The target is the bacterial ATP-dependent Clp protease adapter protein ClpS.

Target sequence: MSDRKLSTREDADVLLEEELKEPRRFRVLLHNDDYTSMDFVVAVLIDIFRKSREQAMSIMLSVHEKGIGVCGVYTAEVAETKVAMVHARARAEGFPLRCSMEEV

Starting minibinder: GGATERQRRRRELMRFLGRAEGEAPGEDERFREFVRRLKRLLVALFREAQRHPEPTERERELEERFMRVYREFEEERRRRRRQ

A model of the two together, with the target as the first chain:
């Protein structure tokens, strides 16, 4: 009986440490607007998020239908980089496309 | 075959939308409304094609409606250029 309590506590500590060592993951989102072209959204999804054309089309449709589209799940640094890349490319072409990230 | 023709037609409509998006005056609400209508129709068209592997009557109706709205957009653009 007593050795099981100690074993159970050690298992909990190991599990907690493994959770603390796992990188935090973030969902990257594109948001709908009235000005960004559909072709541009598809291009961003292919070039920045490495989607196939069919995957990019599906996500783009979701942006228009639901107001948002999930582009992928990444670690914080990668997600931040992708958000910055989207904004830089969009503003260079005069589009107001908004990209954000949220913890999963 | 027919599936390849469906895909080509949808790509063609996407190109028409791209043209309208690029040619519409950015601050003119009438032209922005045309673009919004074209987008809605194209989204409905792609979703219909996803749900049904073979062409449907609804798919044809959406394509026809898209082209009707696109022609109205072009006619309005041509009328404005004359004025």
């Amino acid at each position: 009986m007593s050795d099981r309590k100690l074993s159970t506590r050690e298992d909990a500590d190991v599990l907690l440490e493994e959770e603390l060592k796992e990188p935090r993951r973030f969902r990257v989102l594109l948001h709908n607007d009235d000005y960004t072209s559909m072709d541009f959204v598809v291009a961003v999804l292919i070039d920045i998020f490495r989607k196939s054309r069919e995957q990019a089309m599906s996500i783009m449709l979701s942006v228009h239908e639901k107001g948002i589209g999930v582009c992928g799940v990444y670690t914080a640094e990668v997600a931040e980089t992708k958000v910055a890349m989207v904004h830089a490319r969009a503003r260079a072409e005069g589009f107001p496309l908004r990209c954000s990230m949220e913890e999963v | 075959g027919g599936a390849t023709e469906r895909q080509r037609r949808r790509r063609e409509l996407m190109r028409f939308l791209g043209r309208a998006e690029g040619e519409a005056p950015g601050e003119d609400e009438r032209f922005r409304e045309f673009v919004r209508r074209l987008k809605r129709l194209l989204v409905a068209l792609f979703r219909e094609a996803q749900r049904h592997p073979e062409p449907t009557e609804r798919e044809r109706e959406l394509e026809e409606r898209f082209m009707r709205v696109y022609r109205e957009f072009e006619e309005e653009r041509r009328r404005r250029r004359r004025q």

All structures and outcomes here are computed rather than measured, and real binding may differ.

## Round 1: M14R and E21T

Together, M14R and E21T in the binder's first helix are predicted to weaken binding. Arginine trades methionine's packing against target M38 and D39 for a salt bridge to D39. Threonine loses glutamate's contact with target S37 and its hydrogen bond to the M38 backbone. The new charge pair apparently cannot repay these losses.

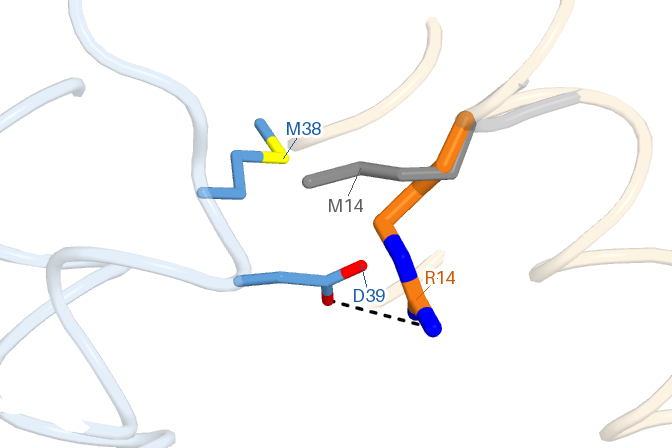
M14R near target M38 and D39, with the old binder overlaid on the new pose; the old side chain is gray, the new orange and the target blue. Here and below, any dashes link polar atoms that lie close in one sampled model; the description keeps to bonds found in a majority of the models.

## Round 2: E21A and F46V

Pairing E21A with F46V is expected to reduce affinity sharply. Alanine cannot make glutamate's hydrogen bond, and valine is much smaller than the second-helix phenylalanine resting on target M57 and L61. No reliable bound structure emerges, and either swap could be responsible.

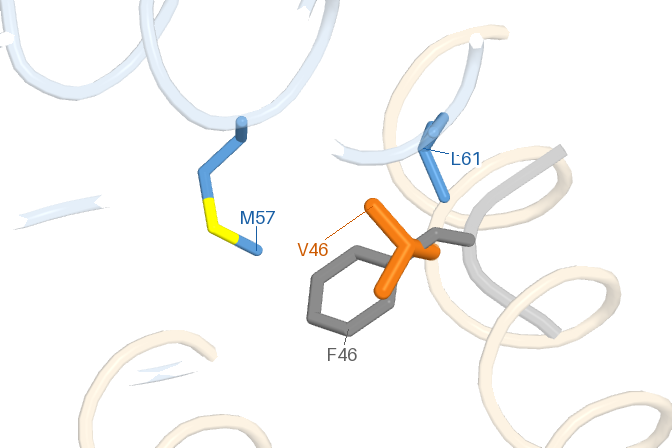
F46V beside target M57 and L61.

## Round 3: R47H

R47H alone is predicted to destabilize the complex severely. This second-helix arginine lies against target L61 and E65, hydrogen-bonds to S62 and forms a salt bridge with E65. Histidine, shorter and mostly uncharged, probably cannot do all three jobs, although the variant's placement is uncertain.

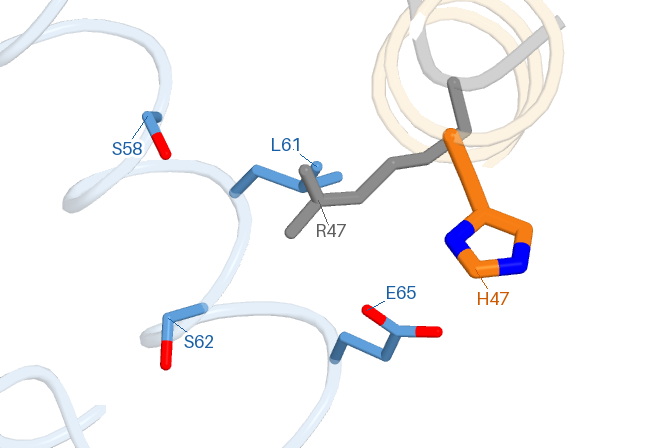
R47H among target S58, L61, S62 and E65.

## Round 4: L42K and R47D

With L42K and R47D, predicted binding is far weaker. The model finds no convincing arrangement, but aspartate could repel target E65, while lysine puts a charge where leucine grazed the nonpolar target M38.

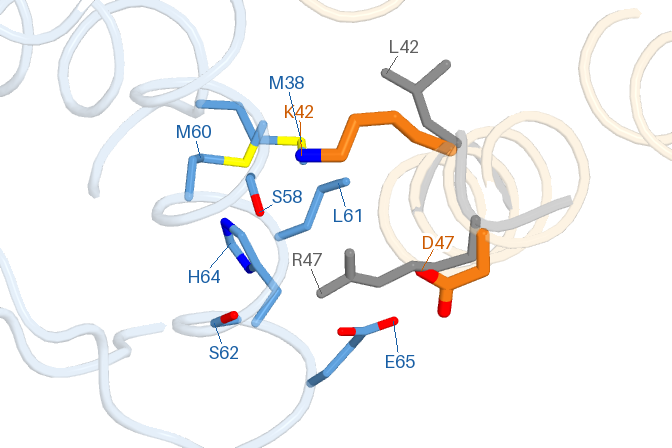
R47D and L42K, overlaid on the earlier pose, near target M38, L61, S62 and E65.

## Round 5: E21Q

E21Q is expected to enhance affinity, and this variant replaces the starting design as the current lead. Glutamine exchanges glutamate's contacts with target S37 and M38 for a hydrogen bond to the T36 backbone. Binder K39 shifts its bond from that backbone to target D33's, and the binder's G26 backbone bonds to target Y35. A neutral amide that can donate hydrogen bonds plausibly suits this acidic loop better than a carboxylate.

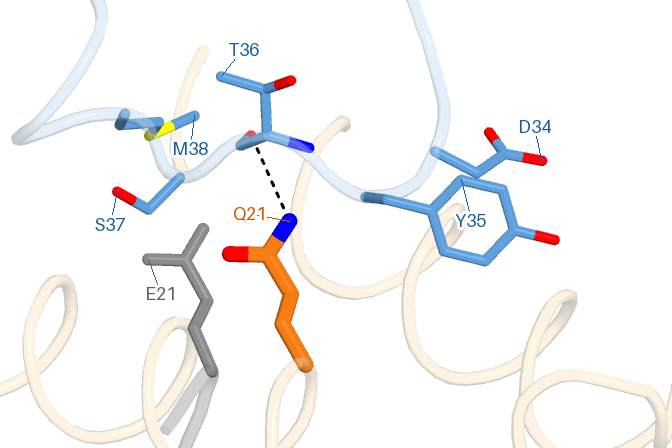
E21Q alongside target residues D34 to M38.

## Round 6: F46L and Q50M

The swaps F46L and Q50M are predicted to stabilize the complex, and both are kept. Leucine preserves the packing on target M57 and L61, while methionine settles against target S58, where glutamine only brushed L61. Binder M14 also reaches target M57, and binder R47 bonds to the target's S58 backbone. Fuller coverage of this helix may explain the gain, which belongs to the pair.

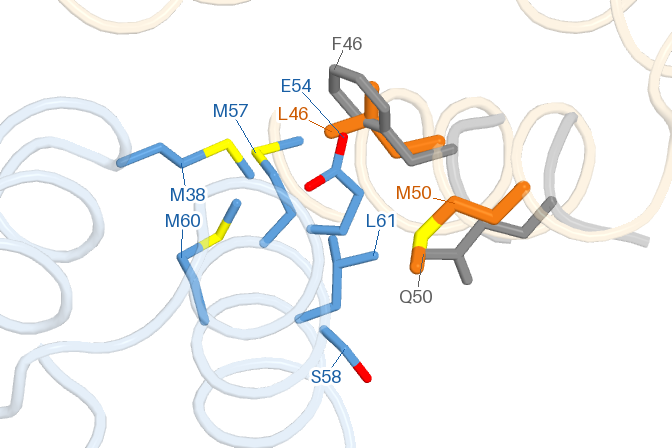
F46L and Q50M facing target M57, S58 and L61.

## Round 7: K39S and V43K

K39S with V43K is predicted to weaken binding greatly. No dependable structure shows why. Serine may be too short to replace lysine against target H64 and the D33 backbone, and the new lysine may fit poorly where valine nestled among target L61, H64 and E65.

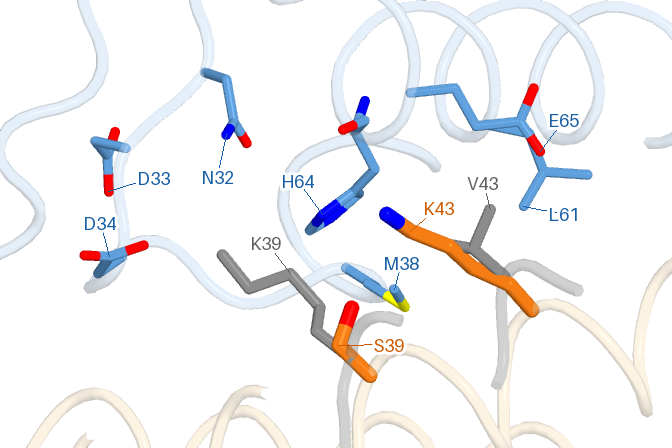
V43K and K39S near target D33, L61, H64 and E65.

## Round 8: Q21E

The reversal Q21E is expected to reduce affinity markedly. Glutamate touches target S37 again but loses the T36 backbone bond, and binder R47 loses bonds to target S62 and the S58 backbone. This supports the idea that the loop prefers an amide to a negative charge.

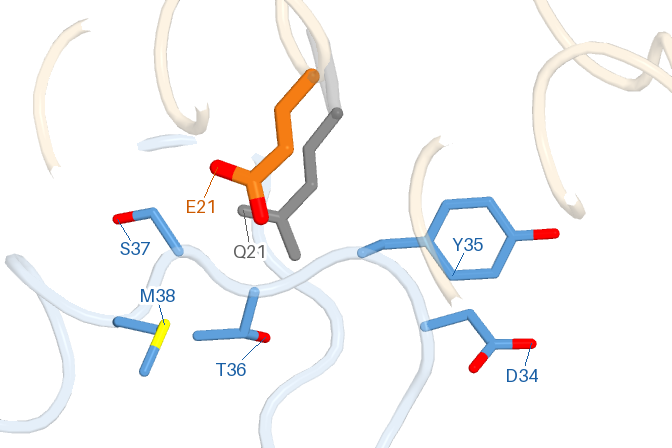
Q21E alongside target residues D34 to M38.

## Round 9: R36K and R47H

Combining R36K and R47H is predicted to destabilize the complex strongly. Lysine gives up arginine's packing and salt bridge with target D34. Histidine still meets target L61 and E65, but holds E65 by a hydrogen bond instead of a salt bridge. Both lost charge pairs may matter, though R47H was already costly alone.

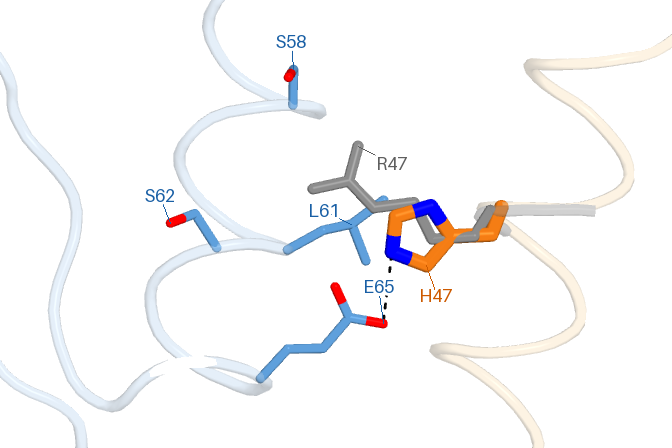
R47H with target S58, L61, S62 and E65.

## Round 10: M14R and L46F

Much weaker binding is predicted for M14R with L46F. Arginine again pairs with target D39, abandoning methionine's packing on target M38 and M57. Phenylalanine keeps leucine's partners and adds target M60, so touching more residues is no guarantee of improvement. Lost nonpolar packing at binder position 14 is a plausible cause, but neither swap is tested alone.

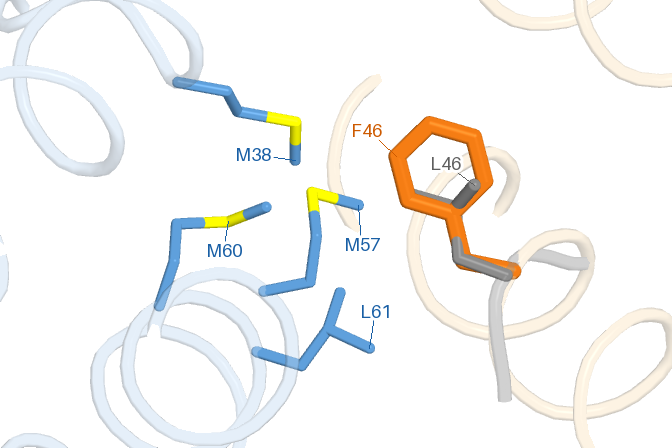
L46F among target M38, M57, M60 and L61.

## Round 11: G26I and R47H

G26I and R47H together are expected to reduce affinity substantially. In the binder's loop, isoleucine only skims target Y35, losing glycine's backbone hydrogen bond to it. Histidine forfeits the salt bridge to target E65 and the bonds to S58 and S62, which may be enough to explain the drop.

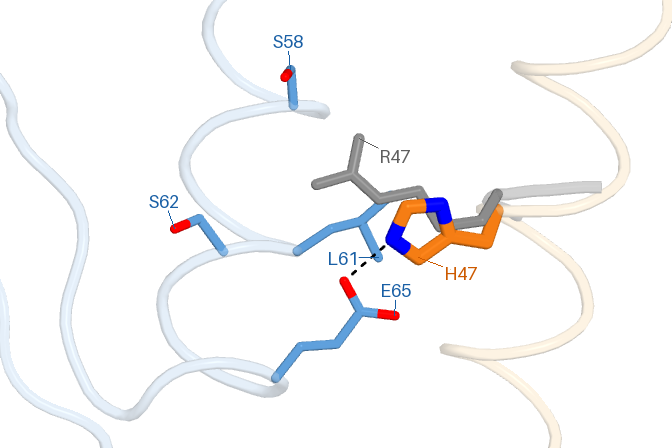
R47H facing target S58, L61, S62 and E65.

## Round 12: K39R and V43E

The pair K39R and V43E is predicted to destabilize the complex greatly. Its geometry is unresolved, but glutamate would bring a like charge close to target E65, and arginine adds bulk near target H64. Both charged replacements for binder V43 fare poorly, each alongside a swap at position 39.

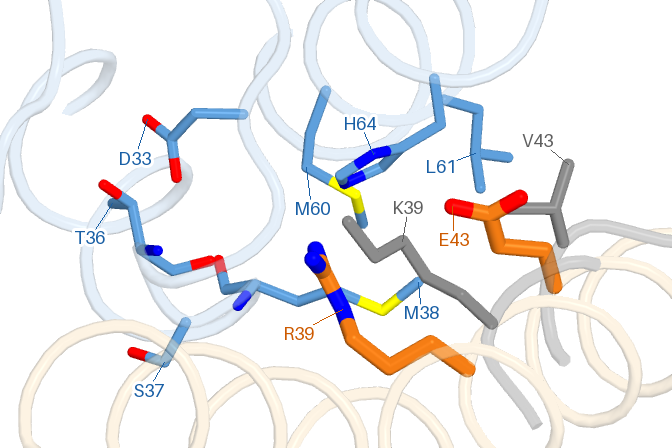
K39R and V43E, overlaid on the earlier pose, near target D33, L61 and H64.

## Round 13: Q21T

Q21T is predicted to weaken binding. Threonine makes only glancing contact with target D34 and Y35, and the bond to the T36 backbone disappears. Being neutral and polar seems insufficient here without glutamine's reach.

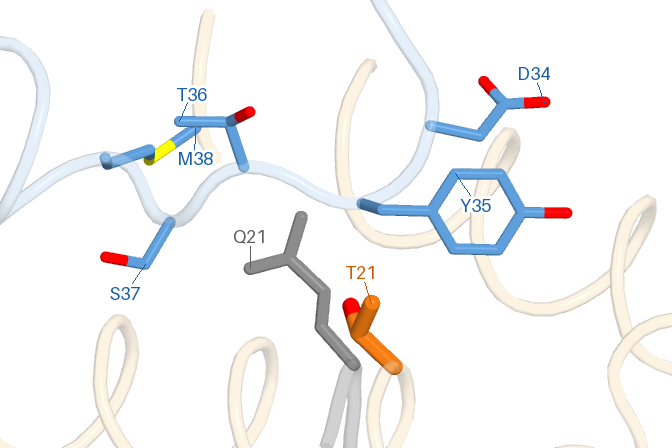
Q21T alongside target residues D34 to M38.

## Round 14: G22A and K39V

Enhanced affinity is expected from G22A with K39V, and both join the current lead. Binder position 22 makes no lasting target contact before or after. Valine keeps the packing on target H64 but drops the bond to the D33 backbone, while binder R47 loses hydrogen bonds to target S58 and S62. The contacts do not explain the gain; alanine may steady the first helix, or valine may be easier to bury than lysine.

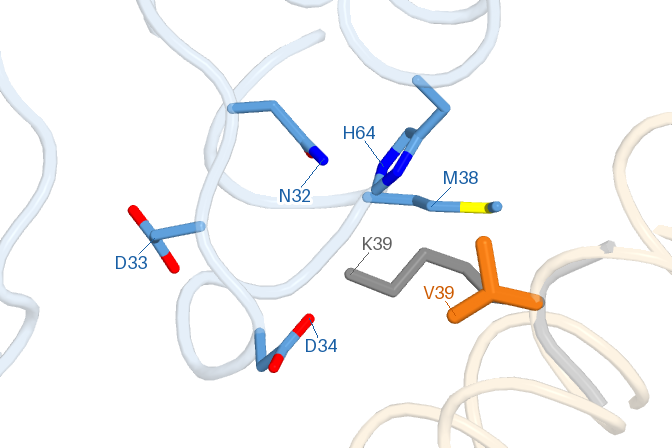
K39V near target D33, M38 and H64.

## Round 15: Q21M and R47E

Q21M plus R47E is predicted to weaken binding drastically. The variant cannot be placed reliably. Methionine lacks the amide that now bonds to the backbone of target D34 and T36, and glutamate probably turns attraction to target E65 into repulsion.

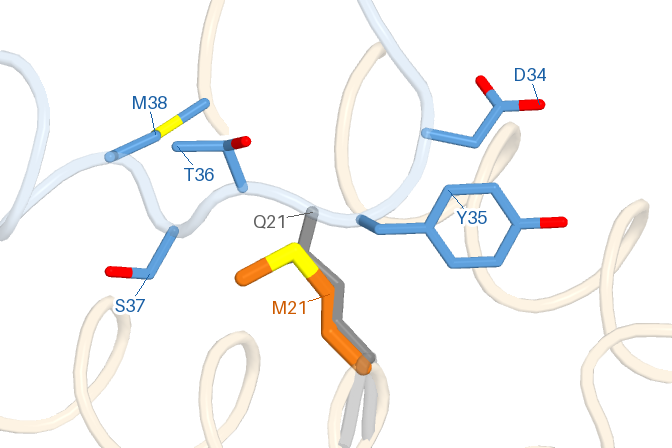
Q21M, overlaid on the earlier pose, beside target residues D34 to M38.

## Round 16: R11D and L46K

Introducing R11D and L46K is expected to reduce affinity steeply. Binder R11 has no persistent target partner, whereas binder L46 rests on target M57 and L61. A charge on that nonpolar patch is the likelier problem, though no trustworthy structure confirms it and R11D may contribute.

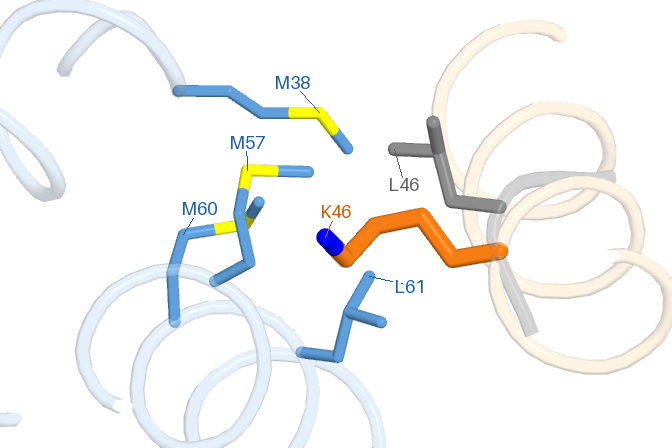
L46K, overlaid on the earlier pose, among target M38, M57, M60 and L61.

## Round 17: P25I and R78E

P25I with R78E leaves predicted affinity about the same, so the current lead stands. Unlike proline, isoleucine reaches from the binder's loop to target Y35, and binder R47 regains bonds to target S58 and S62. Position 78, in the binder's third helix, has no steady target contact with either side chain.

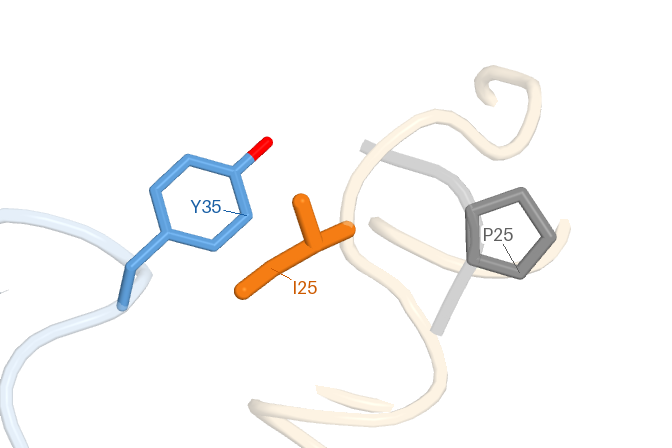
P25I beside target Y35.

## Round 18: P25I

On its own, P25I is predicted to leave binding essentially unchanged, and it is not kept. The packing on target Y35 and the extra hydrogen bonds from binder R47 recur without evident benefit. This suggests that R78E was not masking a gain.

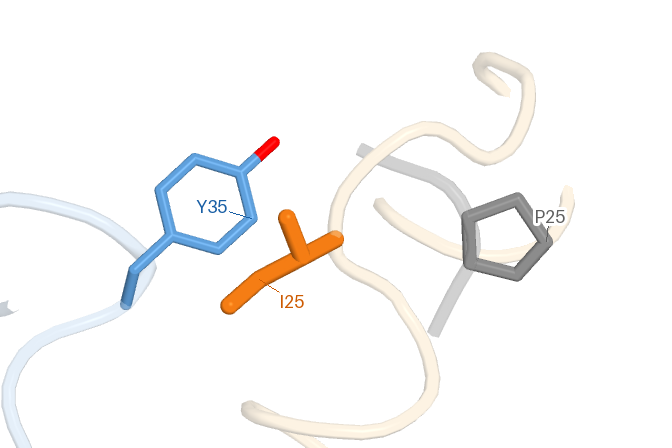
P25I and target Y35, with the old binder overlaid on the new pose.

## What ClpS wants from a binder

The best design is the lead from round 14, carrying E21Q, G22A, K39V, F46L and Q50M. It is predicted to bind far more strongly than the starting design, through a confidently modelled interface.

Final sequence: GGATERQRRRRELMRFLGRAQAEAPGEDERFREFVRRLVRLLVALLREAMRHPEPTERERELEERFMRVYREFEEERRRRRRQ

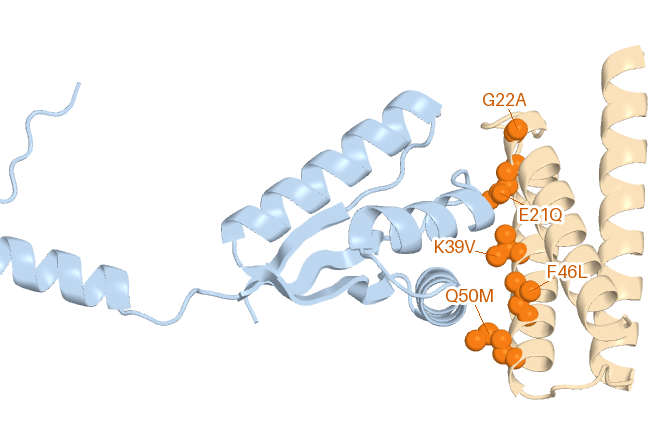
The final complex, with the target pale blue, the binder pale orange and side chains that differ from the start as orange spheres.

Along the target's loop from D34 to T36, the predictions favor polar partners. Glutamine at binder position 21 bonds to the backbone and outperforms glutamate and threonine, while binder R32 and R36 form salt bridges with target D34.

On the target's helices, they favor nonpolar side chains. Binder M14, L17 and L42 cover target M38; binder V39 and V43 meet target H64; binder L46 lies on target M57 and L61; and binder M50 rests on target S58. Beside this patch, binder R47 pairs with target E65, a salt bridge that seems to matter more than its hydrogen bonds to the nearby serines.

The predictions argue most clearly against replacing binder R47 or Q21. They also disfavor charges at binder positions 14, 42, 43 and 46, although that evidence comes only from paired swaps.